# Nanobody variants against a PqqD family protein

The target was a PqqD family protein from Pseudomonadota.

Target sequence: MLELSTVVKRSSQQVACNLNDEVALLHLDSALYFGLQGVGAQIWSGLEEPRSVADICNDIVRDFDVAPAECRTDVIKFLASLQEAGLIEAVV

Starting nanobody (VHH), numbered sequentially rather than by an antibody scheme: ELQLVESGGGLVQAGGSLTVSCAASGFTGDPDFIGWSRQAPGKERELVAGISIGGGISYADTVKGRFTISRDNAKNTLYLQMNSLKPEDTAMYYCARLTLISRRTGLGIWYWGQGTQVTVSG

Here is the predicted structure of the unmutated complex.
Amino acid sequence: MLELSTVVKRSSQQVACNLNDEVALLHLDSALYFGLQGVGAQIWSGLEEPRSVADICNDIVRDFDVAPAECRTDVIKFLASLQEAGLIEAVV
Amino acid sequence: ELQLVESGGGLVQAGGSLTVSCAASGFTGDPDFIGWSRQAPGKERELVAGISIGGGISYADTVKGRFTISRDNAKNTLYLQMNSLKPEDTAMYYCARLTLISRRTGLGIWYWGQGTQVTVSG
């Protein structure tokens, strides 16, 4: 389970293409494509460098006017889904 | 392992019929949307048919009356029956799945497979 202090980074096993407010992702091993838009695309774009879950949540609360507790819940679920898909990794 | 595997594409004469299928595995829970998109050469990808949460079915106007989407939950497989095919239906057909995390913000993840080619001659 990802904690607020967990630092995440993009996996090396993906390629991404940015178009407007959307991100298309290809996982190299599974050859499955992924699409992110809106808040999800912004979270992905912010991971050009490793970032903590807390920092990601703070940016989303600031930029999208969502309640912090709701943001933490949703961001953690989103990042866990990306981690299960092999698109991001936790930094030890 | 998350997988979406399309199959059943091929070459077919105009006026003919074809069924494509999509086998899904590794996903937990029901999708908020599952359906078919297509992309013809030099064109943008377009959503062709879909099933939303609660079972609602929708079709693009260009295929309404000719295409039928259906789902076999026991086999975790989605189907698109295509009748009265036209050359303009030629495209790569992709299974598409959406998992929403927040309806309020729209936070979610789209998934696609590699696609199956449908070519309509004539």
């Amino acid at each position: 389970m990802l904690e607020l202090s967990t630092v995440v980074k993009r996996s090396s096993q993906q390629v991404a293409c940015n178009l407007n407010d959307e991100v298309a992702l290809l996982h190299l091993d599974s050859a499955l494509y992924f699409g992110l838009q809106g808040v999800g695309a912004q979270i992905w774009s912010g991971l050009e460098e490793p970032r903590s879950v807390a920092d990601i949540c703070n940016d989303i609360v600031r930029d999208f006017d969502v309640a912090p507790a709701e943001c933490r819940t949703d961001v953690i679920k989103f990042l866990a889904s990306l981690q299960e898909a092999g698109l991001i990794e936790a930094v030890v | 392992e998350l997988q979406l595997v399309e199959s059943g594409g091929g070459l077919v004469q105009a006026g003919g019929s074809l069924t494509v299928s999509c086998a899904a595995s590794g996903f937990t829970g029901d999708p908020d949307f599952i359906g078919w998109s297509r992309q013809a050469p030099g064109k943008e990808r377009e959503l062709v048919a879909g099933i939303s949460i609660g079972g609602g079915i929708s079709y693009a106007d260009t295929v309404k009356g000719r295409f039928t989407i259906s789902r076999d939950n026991a086999k975790n497989t989605l189907y698109l029956q295509m009748n009265s095919l036209k050359p303009e239906d030629t495209a790569m057909y992709y299974c598409a799945r959406l998992t929403l995390i927040s309806r309020r913000t729209g936070l979610g993840i789209w998934y696609w497979g590699q696609g199956t080619q449908v070519t309509v001659s004539g």

All structures and binding effects described here were computed, and none was measured.

(1) The first variant carried I101→H + S102→H + L107→S, all in the binder's CDR3. Its parent, the starting design, had no reliable placement on the target, so the old residues had no assignable contacts. When these swaps went into the binder, predicted affinity fell, and they were dropped. The variant could not be placed either. Losing two aliphatic side chains may have cost useful nonpolar surface, but no one swap could be blamed.

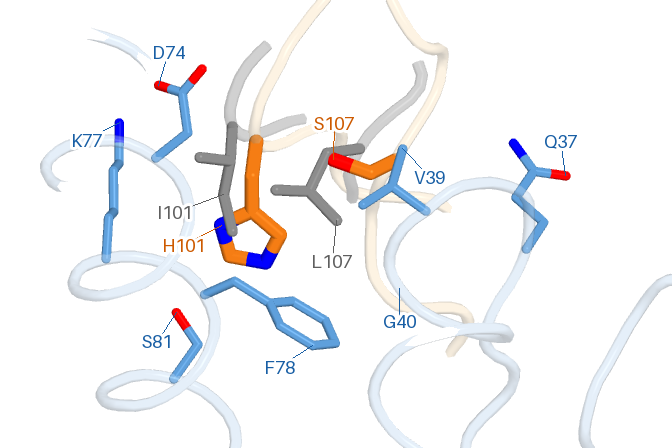
L107→S and I101→H, with old side chains in gray, new ones in orange and target residues, including V39, D74, K77 and F78, in blue. These views use one predicted model apiece and draw its polar contacts as dashes; the description keeps to bonds found in a majority of the models.

(2) S102→A + G108→I + Y111→W removed a hydroxyl from CDR3 and added bulk at two other positions, none with established contacts. This variant showed reduced predicted binding to the target and was set aside. Its pose was also uncertain, leaving no structural explanation.

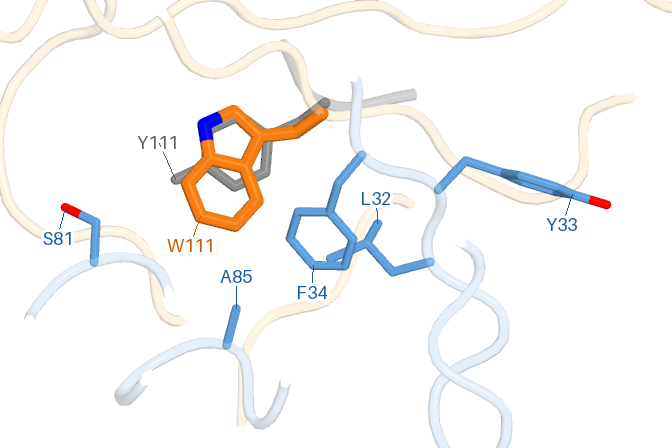
Y111→W beside target L32, Y33, F34, S81 and A85.

(3) L107→I kept the size of this CDR3 side chain, whose partners were still unknown, but moved its branch closer to the backbone. The predicted effect on binding, judged against the parent, was a reduction. No dependable pose emerged to show why, and leucine stayed.

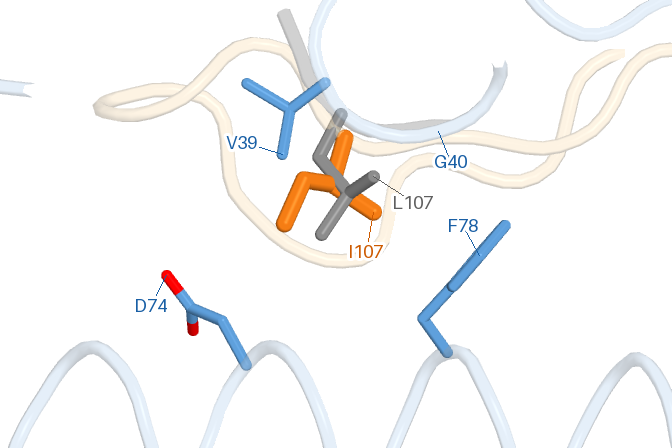
L107→I beside target V39, G40, D74 and F78.

(4) F33→L + I53→R + G106→P changed one residue in each CDR of the unplaced starting design. Set against the parent, the variant was predicted to bind more weakly, and it was discarded. Its placement remained unresolved, and the effects of the lost ring, the added charge and the stiffer backbone could not be separated.

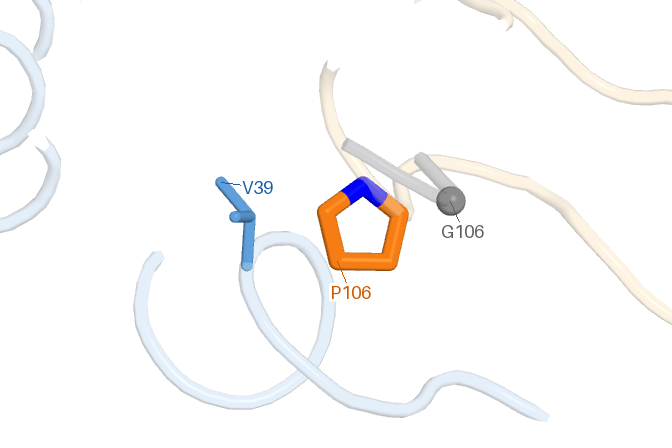
G106→P beside target V39.

(5) G108→S gave a small polar side chain to a CDR3 glycine with no assigned partners. Swapping it in left the nanobody a far stronger predicted binder, and this variant became the parent. The complex now had a well-defined pose, in which S108 only grazed target G35, L36, Q37 and F78. Such light contact seemed too little to explain the gain. Serine may instead have restricted the loop's flexibility while remaining small enough to fit, which the isoleucine in variant 2 may not have been.

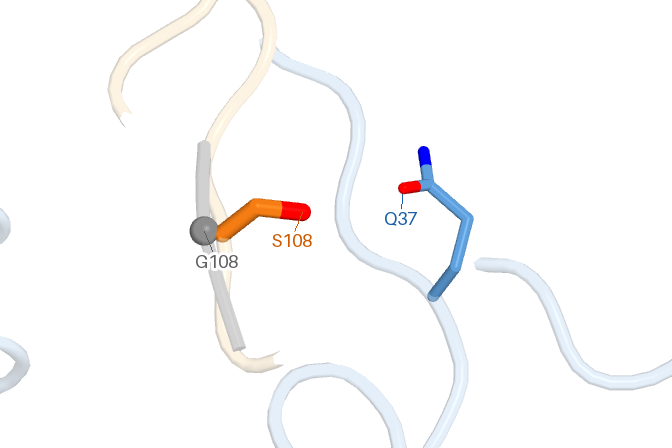
G108→S beside target Q37.

(6) I34→T put a smaller, more polar residue at a CDR1 position that had no lasting contact with the target. For predicted binding this was essentially a non-event, and the parent was retained. T34 made no lasting contact either, consistent with a position outside the interface.

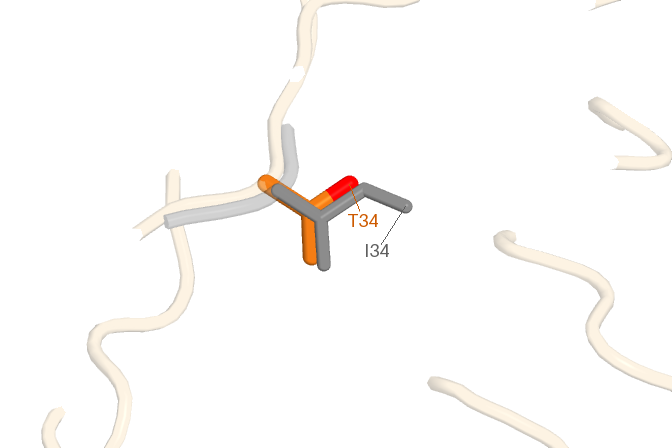
I34→T, with no target residue near enough to draw.

(7) Y111→W, this time alone, enlarged a CDR3 aromatic that rested against target F34. With tryptophan in the binder, predicted affinity fell sharply, and the swap was rejected. The variant could no longer be placed reliably, which suggested that the larger indole suited this spot less well than tyrosine's single ring.

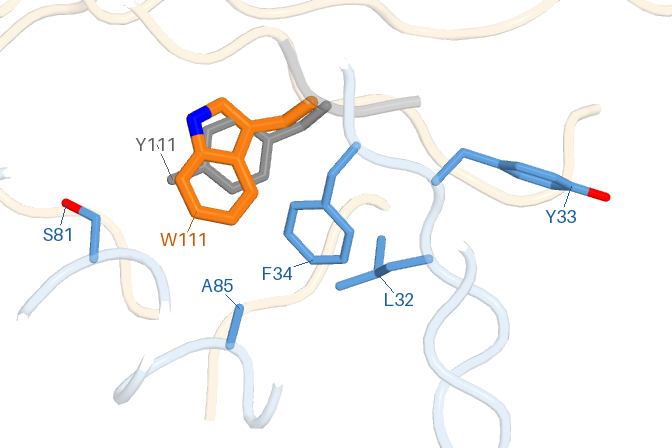
Y111→W with target F34 and nearby L32, Y33, S81 and A85.

(8) G29→K + T99→D + T105→V changed one CDR1 and two CDR3 residues. G29 and T99 had no persistent target contacts, while T105 brushed target V39 and V66. The variant showed improved predicted binding and became the parent. V105 packed against target V66, whereas K29 and D99 stayed unengaged. Elsewhere, binder R104 gained a salt bridge to target D74, binder Q114 gained a hydrogen bond to the backbone of target A31, and binder I101 stopped packing against target D74. Trading a hydroxyl for a methyl plausibly suited the nonpolar neighbors of position 105, but the gain could be credited only to the three swaps together.

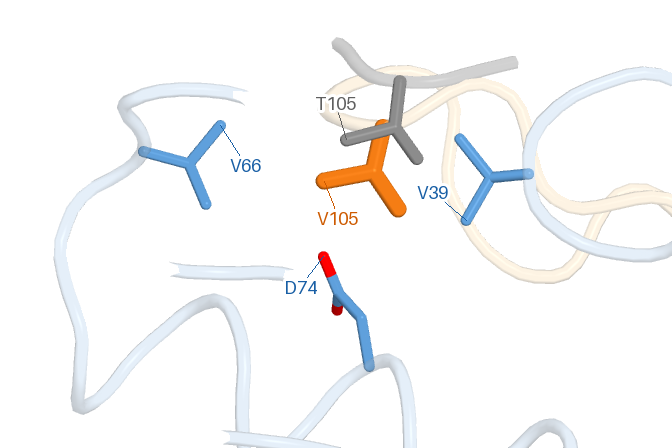
T105→V beside target V39, V66 and D74.

(9) Y111→W was made again in the new parent, where Y111 still lay against target F34. The effect on predicted binding was a large reduction, so tyrosine was kept. W111 contacted target F34 and A85, but binder Q114 lost its hydrogen bond to the backbone of target A31. The bigger ring may have displaced the neighboring stretch of the binder, at a cost that the added contact did not repay.

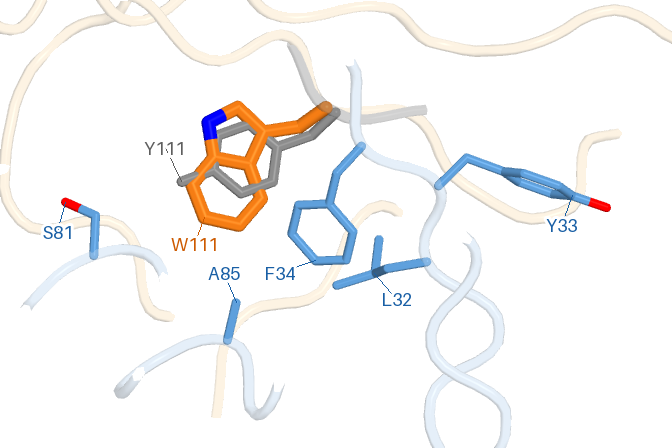
Y111→W among target L32, Y33, F34, S81 and A85.

(10) S102→F replaced a CDR3 serine that sat against target D74 and hydrogen-bonded to it. Compared with the parent, the variant was predicted to bind far more weakly and was dropped. F102 touched target V66, E70, C71 and D74, while binder V105 reached target F64 and binder L107 reached target I43. However, the serine's hydrogen bond was gone, binder R104 lost its salt bridge to target D74 and its packing with target E70, and L107 also came away from target D74. The ring probably crowded an acidic patch and deprived it of polar partners.

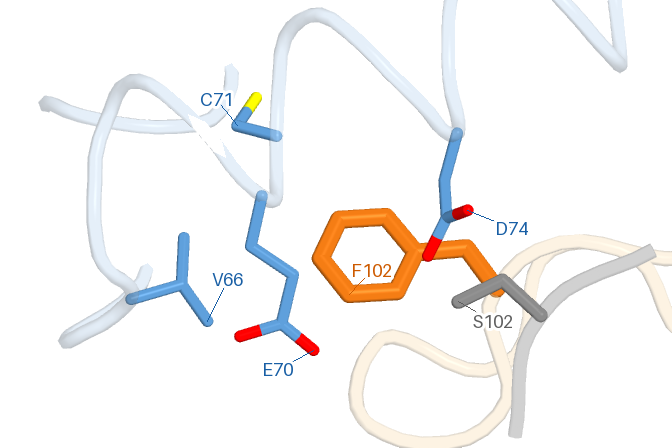
S102→F beside target V66, E70, C71 and D74.

(11) W110→V shrank a CDR3 tryptophan that covered target G35 and shared a main-chain hydrogen bond with it. Swapping in valine left a much weaker predicted binder, and the parent stood. The hydrogen bond survived and binder Y111 picked up target L32, but the packing over target G35 disappeared. Glycine leaves its backbone exposed, and a broad ring could probably cover that surface where a short side chain could not.

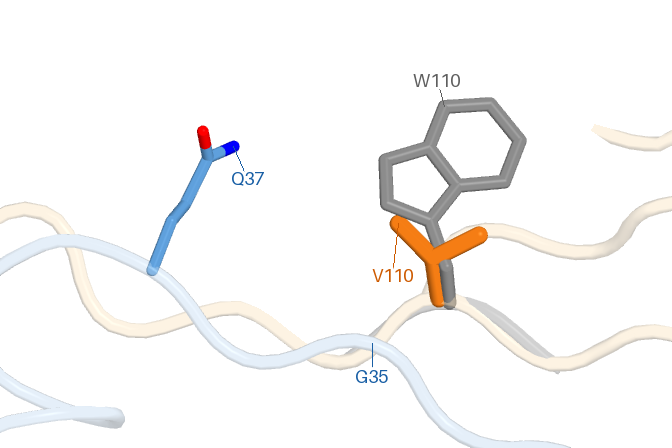
W110→V beside target G35 and Q37.

(12) W110→P replaced the same tryptophan, the partner of target G35, with proline. This amounted to a heavy loss for predicted binding and was not kept. The variant had no trustworthy pose. Like valine, proline lacks the broad ring, and with no backbone NH it may also have disrupted the main-chain pairing.

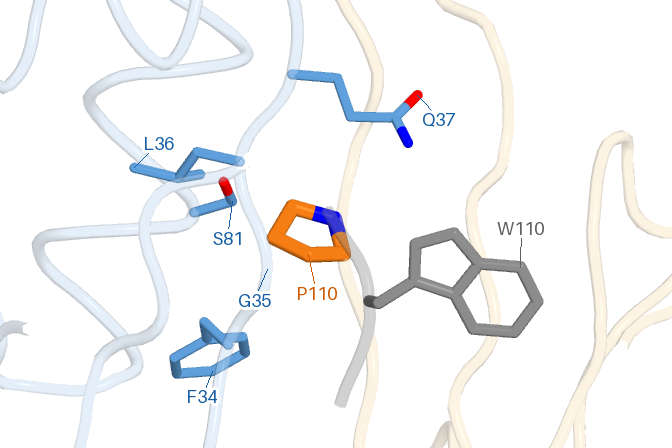
W110→P beside target F34, G35, L36, Q37 and S81.

(13) R104→N + V105→G + L107→D altered three CDR3 contacts. R104 had lain against target E70 and formed a salt bridge with target D74, V105 had met target V66, and L107 had nestled among target V39, D74, V75 and F78. When the three went into the binder, predicted affinity dropped steeply, and the parent was retained. No reliable pose remained. Lost charge pairing, lost packing and a new carboxylate near target D74 could each have contributed.

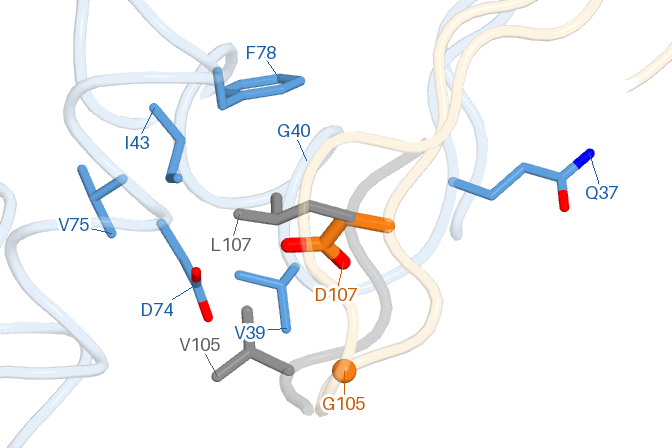
L107→D and V105→G, laid onto the parent's pose, with target residues including V39, D74, V75 and F78.

(14) I101→L changed the branching of a CDR3 side chain that leaned on target K77 and F78. The variant showed reduced predicted binding and was set aside. L101 kept contact with target F78 and made a hydrogen bond from its backbone to target K77, but no longer packed against that lysine. Isoleucine's shape may have fitted this face of the target helix better.

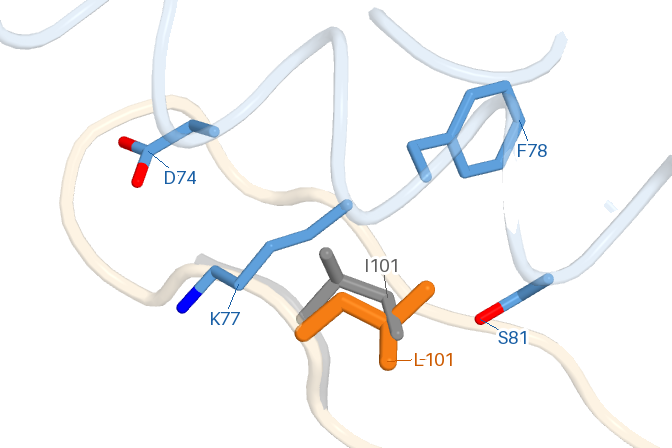
I101→L beside target D74, K77, F78 and S81.

(15) F33→L, earlier part of variant 4, was made alone at a CDR1 position with no sustained target contact. Judged against the parent, its predicted effect on binding was an improvement, and it was carried forward. L33 did not engage the target either, although binder R104 gained packing against target V66. An indirect adjustment of CDR3 was a possible cause. The earlier combination, on a different parent, had been a poor guide to this single swap.

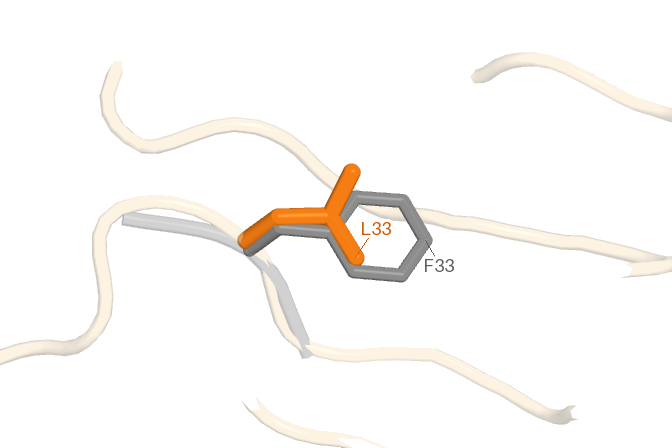
F33→L, with no target residue within drawing range.

(16) L100→R placed a positive charge at a CDR3 position that had no stable contact with the target. Versus the parent, the variant was predicted to bind more tightly, and it took over as parent. R100 found no stable target partner, and a hydrogen bond that binder S108 had by then formed with target Q37 was lost. The contacts did not explain the gain.

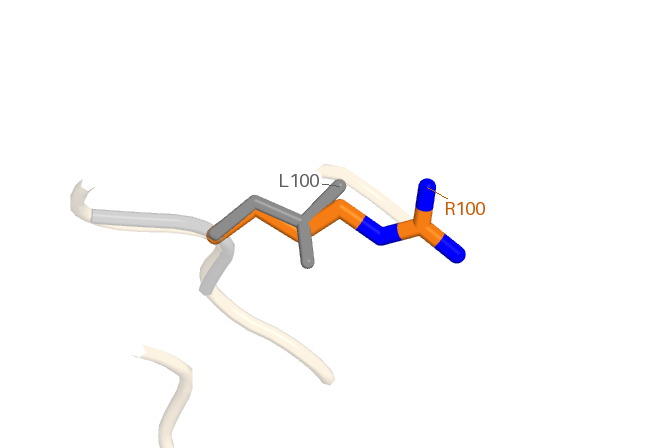
L100→R, with no target residue close enough to show.

(17) L107→N put an amide of similar size in place of the CDR3 leucine lying against target V39, D74 and F78. Swapping it in left a far weaker predicted binder, and leucine was kept. N107 still touched target V39 and F78 and added a hydrogen bond to the backbone of target G40, but lost contact with target D74. That bond probably did not repay the cost of moving a polar group from water into largely nonpolar surroundings.

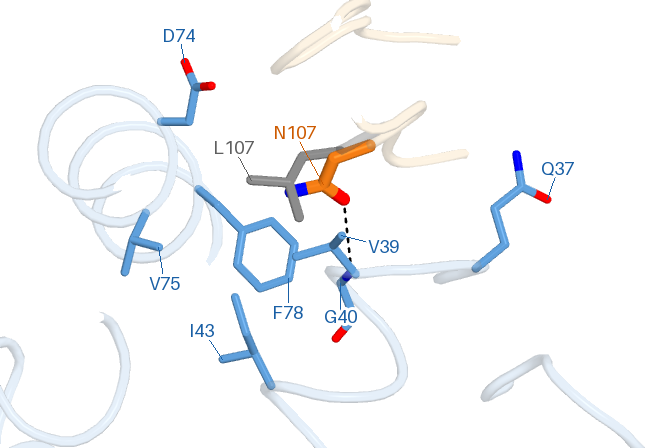
L107→N among target residues including V39, G40, D74 and F78.

The best design overall was variant 16, which carried G29→K + F33→L + T99→D + L100→R + T105→V + G108→S. It was predicted to bind far better than the starting design, through a confidently modelled interface.

Final sequence: ELQLVESGGGLVQAGGSLTVSCAASGFTKDPDLIGWSRQAPGKERELVAGISIGGGISYADTVKGRFTISRDNAKNTLYLQMNSLKPEDTAMYYCARLDRISRRVGLSIWYWGQGTQVTVSG

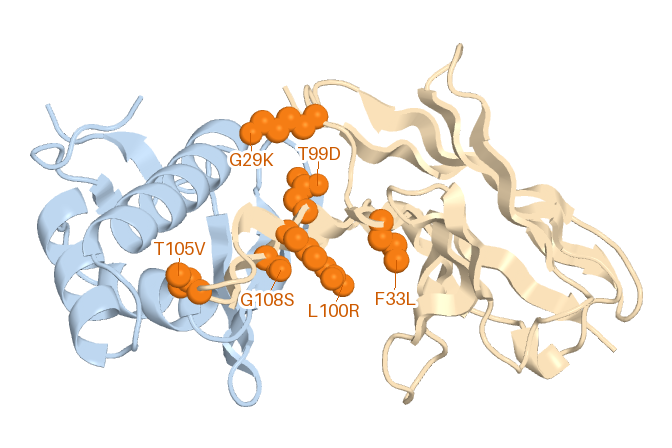
The whole final complex, with the target in pale blue, the binder in pale orange and side chains that differ from the start as orange spheres.

The predictions favored an interface carried by CDR3, with help from the framework, across two parts of the target. Along the target's strand, binder W110 and W112 paired backbone to backbone with target G35 and Y33, respectively, and binder Y111 met target F34. Tryptophan was favored at 110, and tyrosine over tryptophan at 111. Binder Q114, L4 and L2 added contacts with target A31, L32 and A85, though neither they nor W112 were varied.

On the target's helices, the predictions favored aliphatic side chains: isoleucine at 101 against target K77 and F78, and leucine at 107 against target V39, D74 and F78. Binder V105 finished against target V39 and D74, although its benefit was never isolated. The acidic patch was best served by a small hydrogen-bonding serine at 102, facing target D74, and by arginine at 104, which formed salt bridges with target E70 and D74. Serine at 108, leucine at 33 and arginine at 100 were favored despite little or no direct contact.

The changes to avoid, by these predictions, were a polar residue at 107, altered branching at 101 or 107, a bulky ring at 102, a larger ring at 111 and loss of the ring at 110. New contacts did not rescue the variants that gave up the polar pairing with target D74 or the nonpolar side chain at 107.